# Nanobody variants against a bacterial pseudouridine synthase

Target, a bacterial pseudouridine synthase: MEVIYEDNHIIAINKACGDVVQGDKTGDETVLDKVKHYLKVKYNKPGNVYLGLPHRLDRPTSGILILAKTSKVLPRLNKLFQTKDGMRKVYWAVVDKRPPKYTETLEHYLRKDEEKNRSYAYTEPKPGSKFASLTYRHVASIDRYHLLEVEIHTGRHHQIRVQLRQLKMHIKGDLKYGAPRSNKNKGIHLHARKVELMHPVRKEPLTIVADPPKDPVWDEFMKLFKAGKFSPVEV

Starting nanobody (VHH), numbered sequentially along the chain: QLQLVESGGGLVQAGGSLRLSCTASGSFNNMGWFRQGPGKEREFVAVITVSDGKTYYVDSVKGRFTISRDNAKNTLYLQMNSLKSEDTAVYYCAATNGPNLFRADYWGKGTRVTVSS

The two are predicted to dock like this:
Amino acid sequence: MEVIYEDNHIIAINKACGDVVQGDKTGDETVLDKVKHYLKVKYNKPGNVYLGLPHRLDRPTSGILILAKTSKVLPRLNKLFQTKDGMRKVYWAVVDKRPPKYTETLEHYLRKDEEKNRSYAYTEPKPGSKFASLTYRHVASIDRYHLLEVEIHTGRHHQIRVQLRQLKMHIKGDLKYGAPRSNKNKGIHLHARKVELMHPVRKEPLTIVADPPKDPVWDEFMKLFKAGKFSPVEV
Amino acid sequence: QLQLVESGGGLVQAGGSLRLSCTASGSFNNMGWFRQGPGKEREFVAVITVSDGKTYYVDSVKGRFTISRDNAKNTLYLQMNSLKSEDTAVYYCAATNGPNLFRADYWGKGTRVTVSS
């Protein structure tokens, strides 16, 4: 388990693909269980360790997961995740079609189907739908794969996966949303790359960054990133 | 049309100094500097809150960089002393009336700083 930031109030980890964040019917060890164990060992705690969960990542998604180390901090983190201006959240997504524009803001109304555990996107409001917004930027390509930097402005169920599908840009490995094949690790090439926030207690700027998993596709894009070959942001 | 215009970038030897300026065409609650080095993500450098003058810096620049503001000229400054090669980046001015500078609505086009050994 990779810890990427820790202070007295919060801990952030780099979640692996396939890790279950919170308990399900399988009874598998969760990310919460692993982080509680880490904190118990690190601080030599004799009893149960408190850990609050202000947000989730999809099981096949990798990247930044932020947790509250105290019950007093949890509501403050909840507010930051739930408000538009609370934090800046950036993902990397590898898609199988070149985006039609270098950058674009996608706005849809998303409706969750609980039975199928998937979301559907509409251009107009529907009963039970919720507004969803993201801005993508095409930062690199290698062969038929294209890396998007995706800033989300809302946090809806499967938001990035379903919104990119509307443009027929399928995230690599994401069978549920139109990819032709799964990945060997049963994850998808969607990664919670960076979170920028004002610290909920100290009120200071805080930036948290997670590297993507080690695999041939992520590794090639990381080579381009480290070489300064991503497309620069234009103003 | 609200604009932020940076100036003062250039080439400097390690150990040297530069002063960056950012002139704003409007009023903002928070103003700050960010930078993006080659192959790196944009990172926070410094912020000043206009109402009380409180400042914050990323740890790597504390003691070397000073953010300040001239309210009469509506201009933000970044004094950069004891420059290091890792300070090489495009520096961006950012401003917002909201609580979160990372979600700033207004950004300058950037000014390049190159620190040679």

All structures, and all verdicts on whether binding rose, fell or held, were computed rather than measured.

1. The first design put serine in place of the nanobody's Asn100, and predicted binding was weaker than for the starting sequence. Serine is polar like asparagine but has a shorter reach. Neither design could be placed reliably on the target, so no contact could account for the difference.

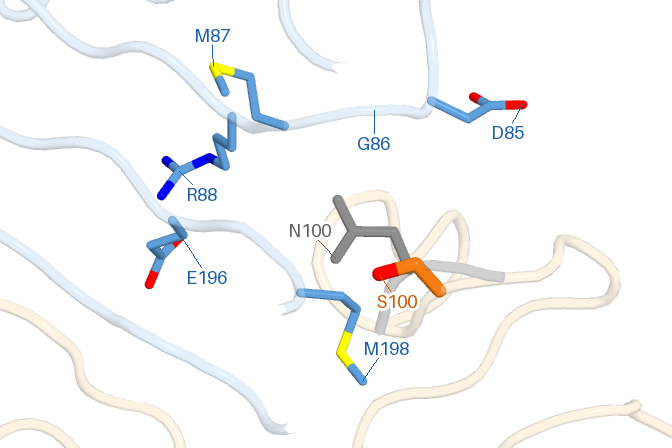
Serine (orange, new) in place of Asn100 (gray, old), with target residues in blue, including Asp85, Gly86 and Met198. In every panel, a dashed line is a polar contact in that particular model; some don't hold up in repeat predictions, and the text doesn't count them.

2. Tyrosine in place of Phe102 was disfavored by the calculation. The substitution added a hydroxyl to the aromatic ring, but the binding geometry was uncertain with or without it. The starting sequence remained the working design.

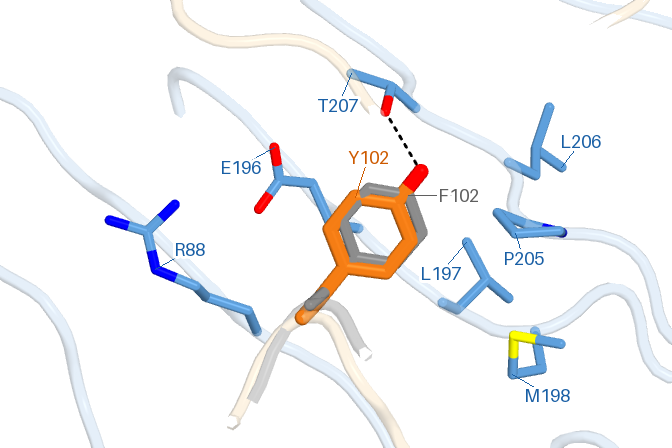
Tyrosine in place of Phe102, with target residues including Glu196, Leu197 and Pro205.

3. Methionine in place of Tyr56, together with serine in place of Phe102, was predicted to destabilize the complex. Both substitutions removed an aromatic ring. With no dependable model of either interface, the loss could not be assigned to one of them.

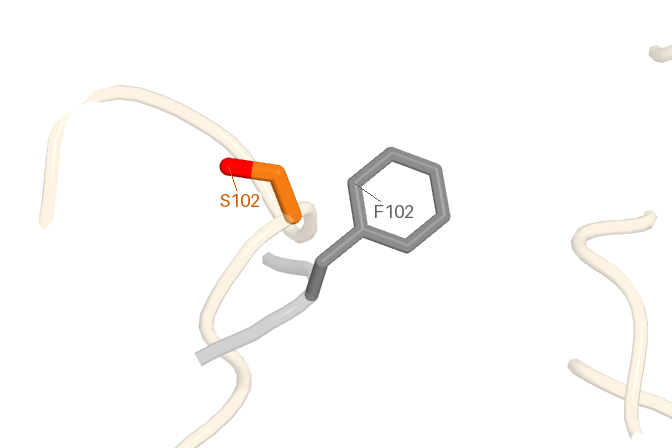
Serine in place of Phe102, with the old binder laid onto the new pose and no target residue near enough to draw.

4. With lysine in place of Pro99, predicted binding was stronger, and this became the working design. The nanobody now took up a well-defined position on the target, although Lys99 only grazed target Met198. So slight a contact hardly explained the gain. Proline restricts the backbone, and its removal may have let the nanobody's third hypervariable loop (CDR3) adopt a shape better suited to the target.

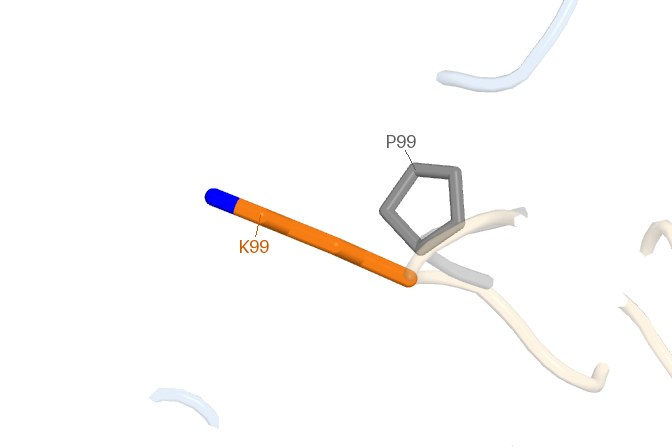
Lysine in place of Pro99, with no target residue near enough to draw.

5. Glutamine in place of Tyr56 was favored by the calculation and was carried forward. The tyrosine had rested against Glu204 and Pro205 in a target strand. Glutamine kept the Pro205 contact and formed a hydrogen bond to the backbone of target Lys203, which in this background may have outweighed the loss of the ring.

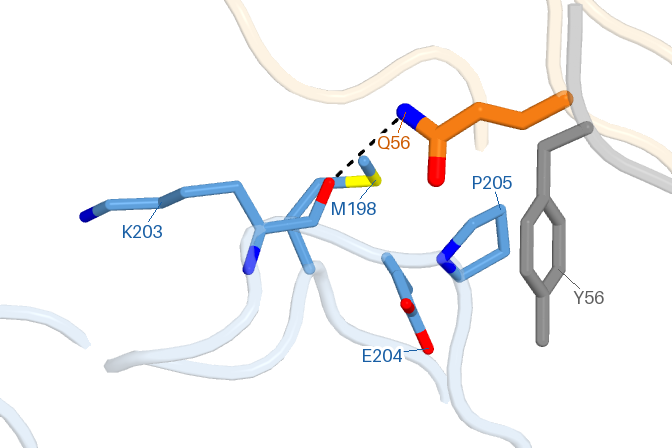
Glutamine in place of Tyr56, with target Met198, Lys203, Glu204 and Pro205.

6. Arginine in place of Lys99 gave weaker predicted binding, and lysine was retained. Lysine had brushed target Met198, whereas arginine found no lasting partner. Elsewhere, nanobody Glu41 came to lie against target Arg193. These small changes did not clearly explain the result.

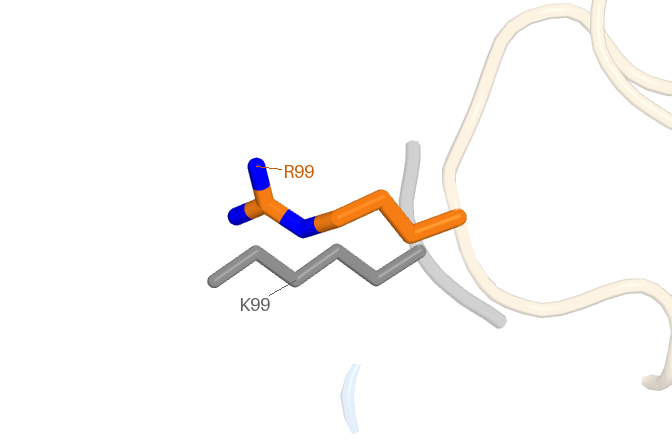
Arginine in place of Lys99, with no target residue within drawing range.

7. Glycine in place of Phe102 was predicted to destabilize the complex severely. In the working design, the phenyl ring lay against Glu196, Leu197 and Pro205 on the target's strands. Without it, the nanobody no longer had a reliable placement. This suggested that the ring was an anchor, though glycine's flexibility may also have loosened the loop.

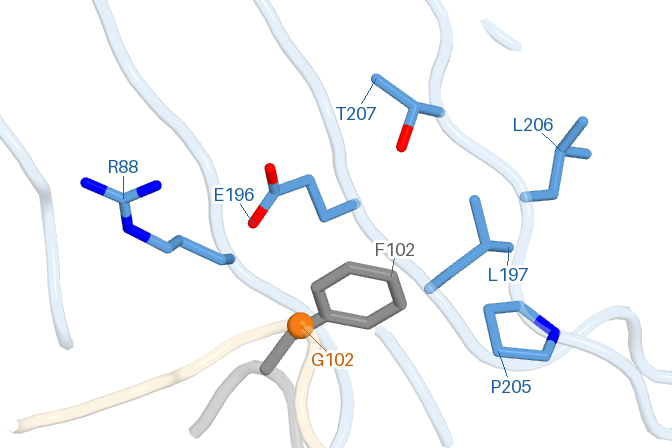
Glycine in place of Phe102, with target residues including Glu196, Leu197 and Pro205.

8. Serine in place of Asn30 and isoleucine in place of Leu101 together strengthened predicted binding, and both entered the working design. Neither position touched the target consistently before or after, so the contacts offered no explanation. An indirect effect on loop shape was possible, but neither substitution was tested alone.

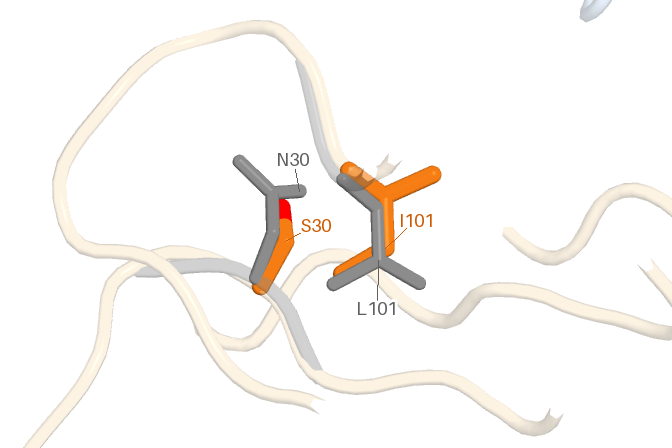
Serine in place of Asn30 and isoleucine in place of Leu101, with no target residue near enough to draw.

9. Arginine in place of Asn100, combined with threonine in place of Arg103, was strongly disfavored by the calculation. Asn100 had hydrogen-bonded to the backbone of Asp85 and Gly86 in a target loop. Arg103 had formed salt bridges with target Asp85 and Glu151 and hydrogen bonds to His153 and the Lys84 backbone, while lying against Asp85, Met87 and Arg88. The new design could not be positioned with confidence. An arginine elsewhere in the loop apparently could not replace this network, although the separate cost of each substitution was unresolved.

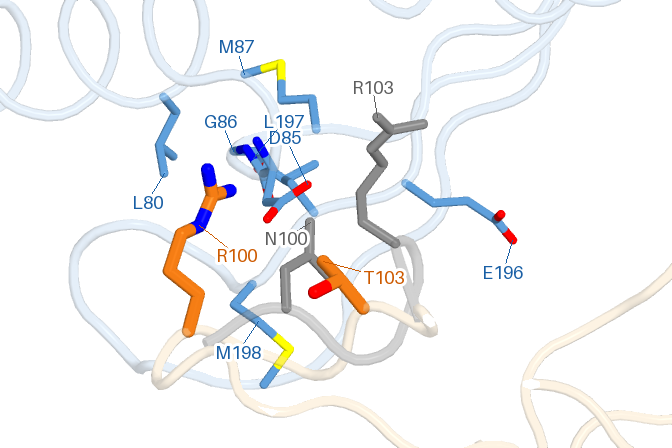
Arginine in place of Asn100 and threonine in place of Arg103, laid onto the earlier design's pose, with target residues including Asp85, Gly86 and Met87.

10. With glutamate in place of Arg103, predicted binding was far weaker. The arginine's salt bridges and hydrogen bonds gave way to an ill-defined complex. Charge reversal was a likely cause, since a carboxylate in the same spot would face the negative charges of target Asp85 and Glu151.

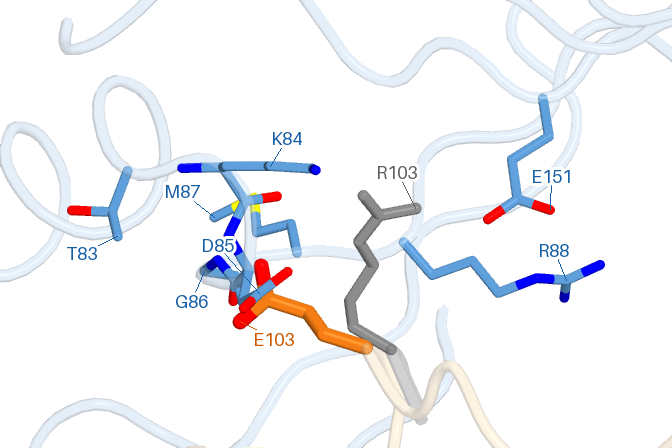
Glutamate in place of Arg103, laid onto the earlier design's pose, with target residues including Asp85, Arg88 and Glu151.

11. Arginine in place of Lys99, now alongside Ser30 and Ile101, left predicted binding essentially unchanged, and the working design kept lysine. A glancing contact with target Met198 was exchanged for proximity to the like-charged target Lys79, at no evident net cost. The same substitution had been disfavored in design 6, so its effect seemed to depend on the surrounding sequence.

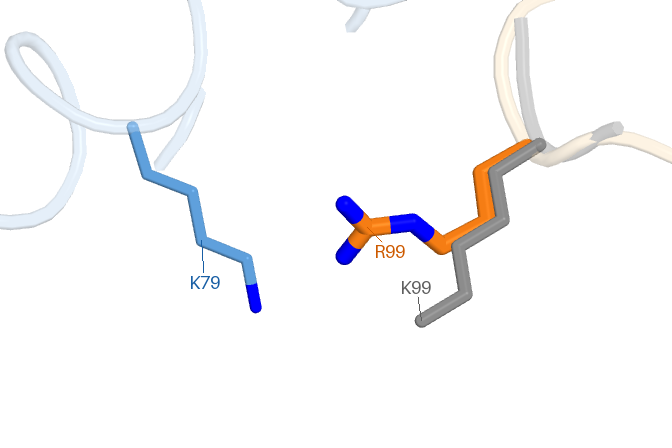
Arginine in place of Lys99, with target Lys79.

12. Serine in place of Asn100, made in the current working design, was predicted to destabilize the complex greatly. Asparagine's hydrogen bonds to the backbone of target Asp85 and Gly86 dwindled to faint contacts, probably because serine was too short to span the gap. Nanobody Arg103 also lost its salt bridge with Asp85. New contacts, of nanobody Glu41 with target Val209 and nanobody Phe102 with target Met198, did not compensate.

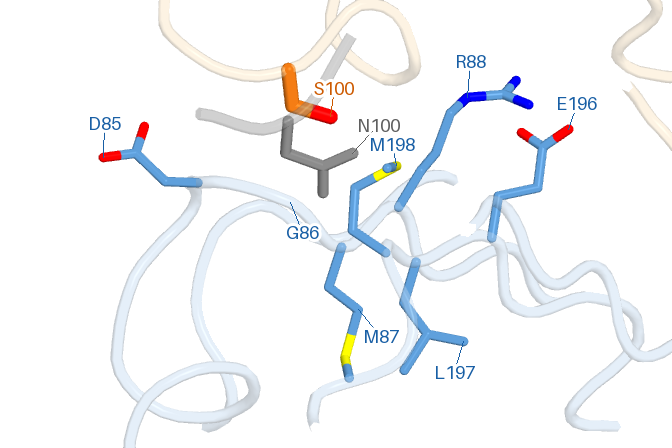
Serine in place of Asn100, with target residues including Asp85, Gly86 and Met198.

13. Tyrosine in place of Gln56, paired with glutamate in place of Lys99, was favored by the calculation, and the pair was carried forward. The restored tyrosine gave up the hydrogen bond to target Lys203 and again lay against Glu204 and Pro205. Glu99, like lysine, only skimmed target Met198. Nanobody Val47 gained contact with Pro205, while nanobody Asp105 approached the like-charged target Asp85 and Arg103 lost its hydrogen bond to the target's Lys84 backbone. Glutamine had outperformed tyrosine in design 5, but in a different background, so neither substitution could be credited alone.

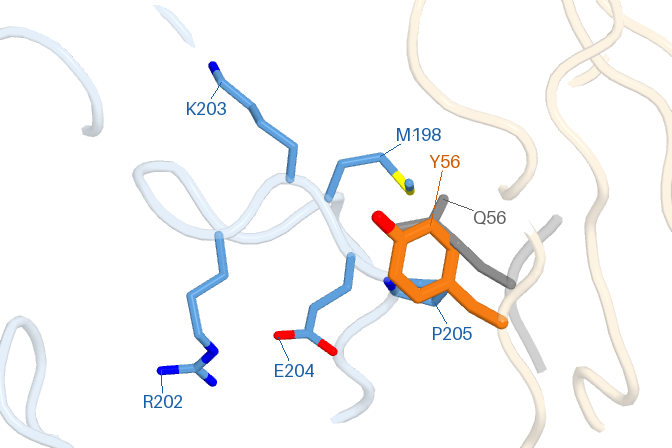
Tyrosine in place of Gln56, with target residues including Lys203, Glu204 and Pro205.

14. Tyrosine in place of both Val47 and Phe102 made predicted binding much weaker. Tyr47 kept valine's contact with target Pro205 and added Met198. Tyr102 kept phenylalanine's contacts, reached target Leu206, and hydrogen-bonded to its backbone and to Thr207. The like-charge approach of nanobody Asp105 to target Asp85 also disappeared. These apparent gains did not explain the outcome. Crowding or the cost of burying hydroxyls, at either position, may have outweighed them.

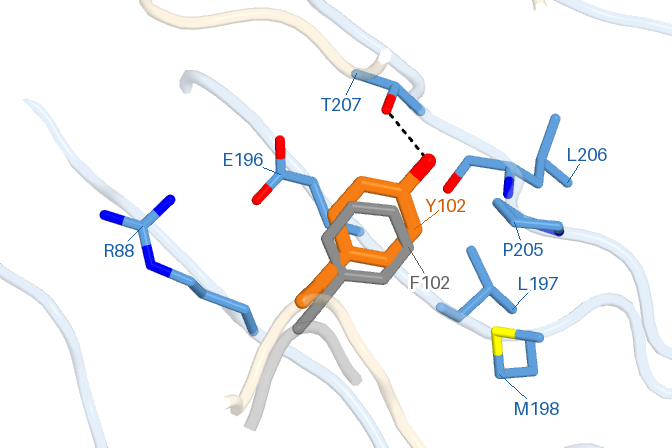
Tyrosine in place of Phe102, with target residues including Pro205, Leu206 and Thr207.

15. Serine in place of Asn100, this time with Tyr56 and Glu99 present, was disfavored by the calculation. Asparagine had hydrogen-bonded to the backbone of target Asp85 and Gly86 and rested on Met198, whereas serine scarcely reached any of them. Nanobody Arg42 gained contact with target Arg88, and Arg103 regained its bond to the target's Lys84 backbone but again lost the Asp85 salt bridge. That repeated loss suggested that Asn100 helped hold Arg103 in position.

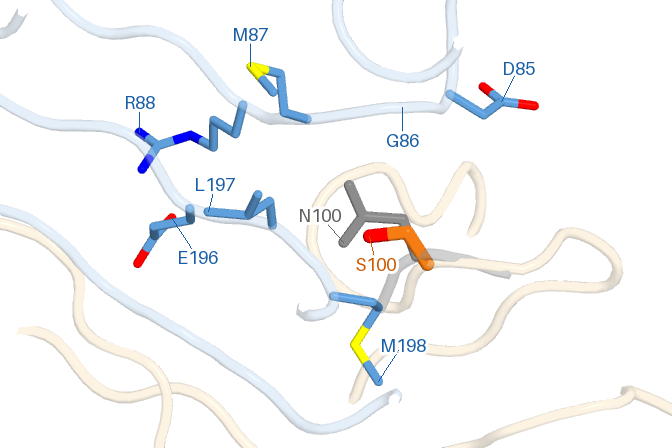
Serine in place of Asn100, with target residues including Asp85, Gly86, Arg88 and Met198.

16. A design with serine in place of Asn100 and leucine in place of Arg103 had far weaker predicted binding. Serine made only marginal contact with target Asp85 and Met198. Leucine still lay along target Asp85 to Arg88, but could form neither the salt bridges nor the hydrogen bond to His153. Nanobody Glu41 also lost contact with target Phe225, and nanobody Asp105 was no longer near Asp85. Nonpolar contact seemed a poor replacement for the polar network, though the serine may have shared in the loss.

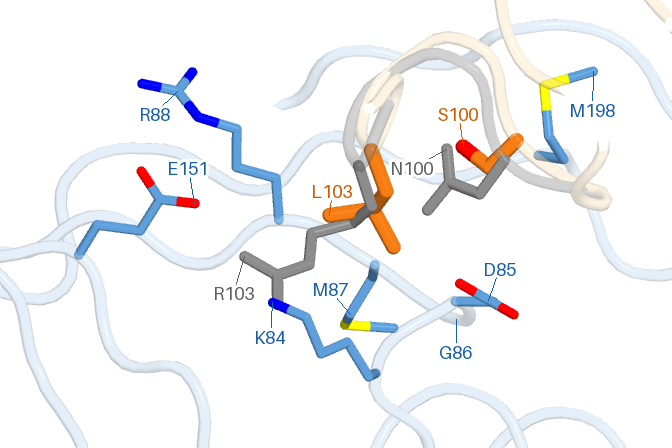
Serine in place of Asn100 and leucine in place of Arg103, with target residues including Asp85, Met87 and Glu151.

17. Lysine in place of Phe102, with tryptophan in place of Arg103, was heavily disfavored by the calculation, and no trustworthy binding geometry emerged. The pair removed both the ring that lay on target Glu196, Leu197 and Pro205 and the charge that paired with Asp85 and Glu151. The loop still carried an aromatic and a cationic residue, but in reversed order, which presumably matched neither target patch.

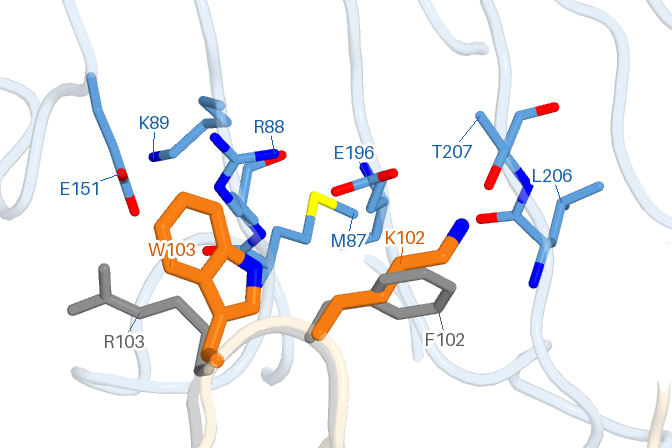
Lysine in place of Phe102 and tryptophan in place of Arg103, laid onto the earlier design's pose, with target residues including Arg88, Glu151 and Glu196.

The best design overall was design 13: QLQLVESGGGLVQAGGSLRLSCTASGSFNSMGWFRQGPGKEREFVAVITVSDGKTYYVDSVKGRFTISRDNAKNTLYLQMNSLKSEDTAVYYCAATNGENIFRADYWGKGTRVTVSS

It differed from the start by serine in place of Asn30, glutamate in place of Pro99 and isoleucine in place of Leu101. Its predicted binding was far stronger, and its interface was modelled with confidence.

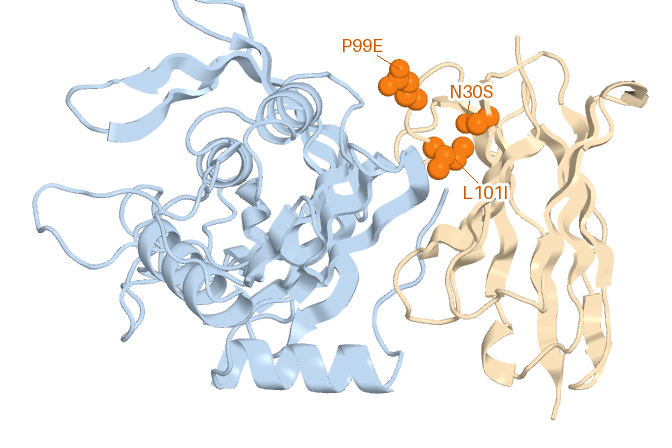
The whole final complex, with the target in pale blue, the nanobody in pale orange and the side chains that differ from the start as orange spheres.

Against this target, the predictions favored an interface built on nanobody positions 100, 102 and 103. Position 100 called for asparagine, whose amide reached the backbone of target Asp85 and Gly86. Position 102 called for phenylalanine's plain aromatic ring against target Glu196, Leu197 and Pro205. Position 103 called for arginine, long and positively charged, to engage target Asp85, Glu151 and His153. All were present from the start, so the gains probably came from how neighboring residues presented them. Position 99 contributed little direct contact, and either charge appeared in favored designs once proline was gone.

Around this core, nanobody Phe44, Val47 and Tyr56 gathered on target Pro205, and glutamine was also workable at position 56. Nanobody Glu41 formed salt bridges with target Arg193 and Lys194, while nanobody Gln36 and Tyr92 met target Val233 and Val235, respectively, although no substitution tested positions 36, 41, 44 or 92.

The predictions argued against proline at 99, shortening Asn100 to serine, removing the ring at 102, and reversing the charge at 103. Designs with a neutral residue at 103 also fared badly, though each carried a second substitution. The paired tyrosines at 47 and 102 were likewise something to avoid: they added contacts, yet predicted binding was much weaker.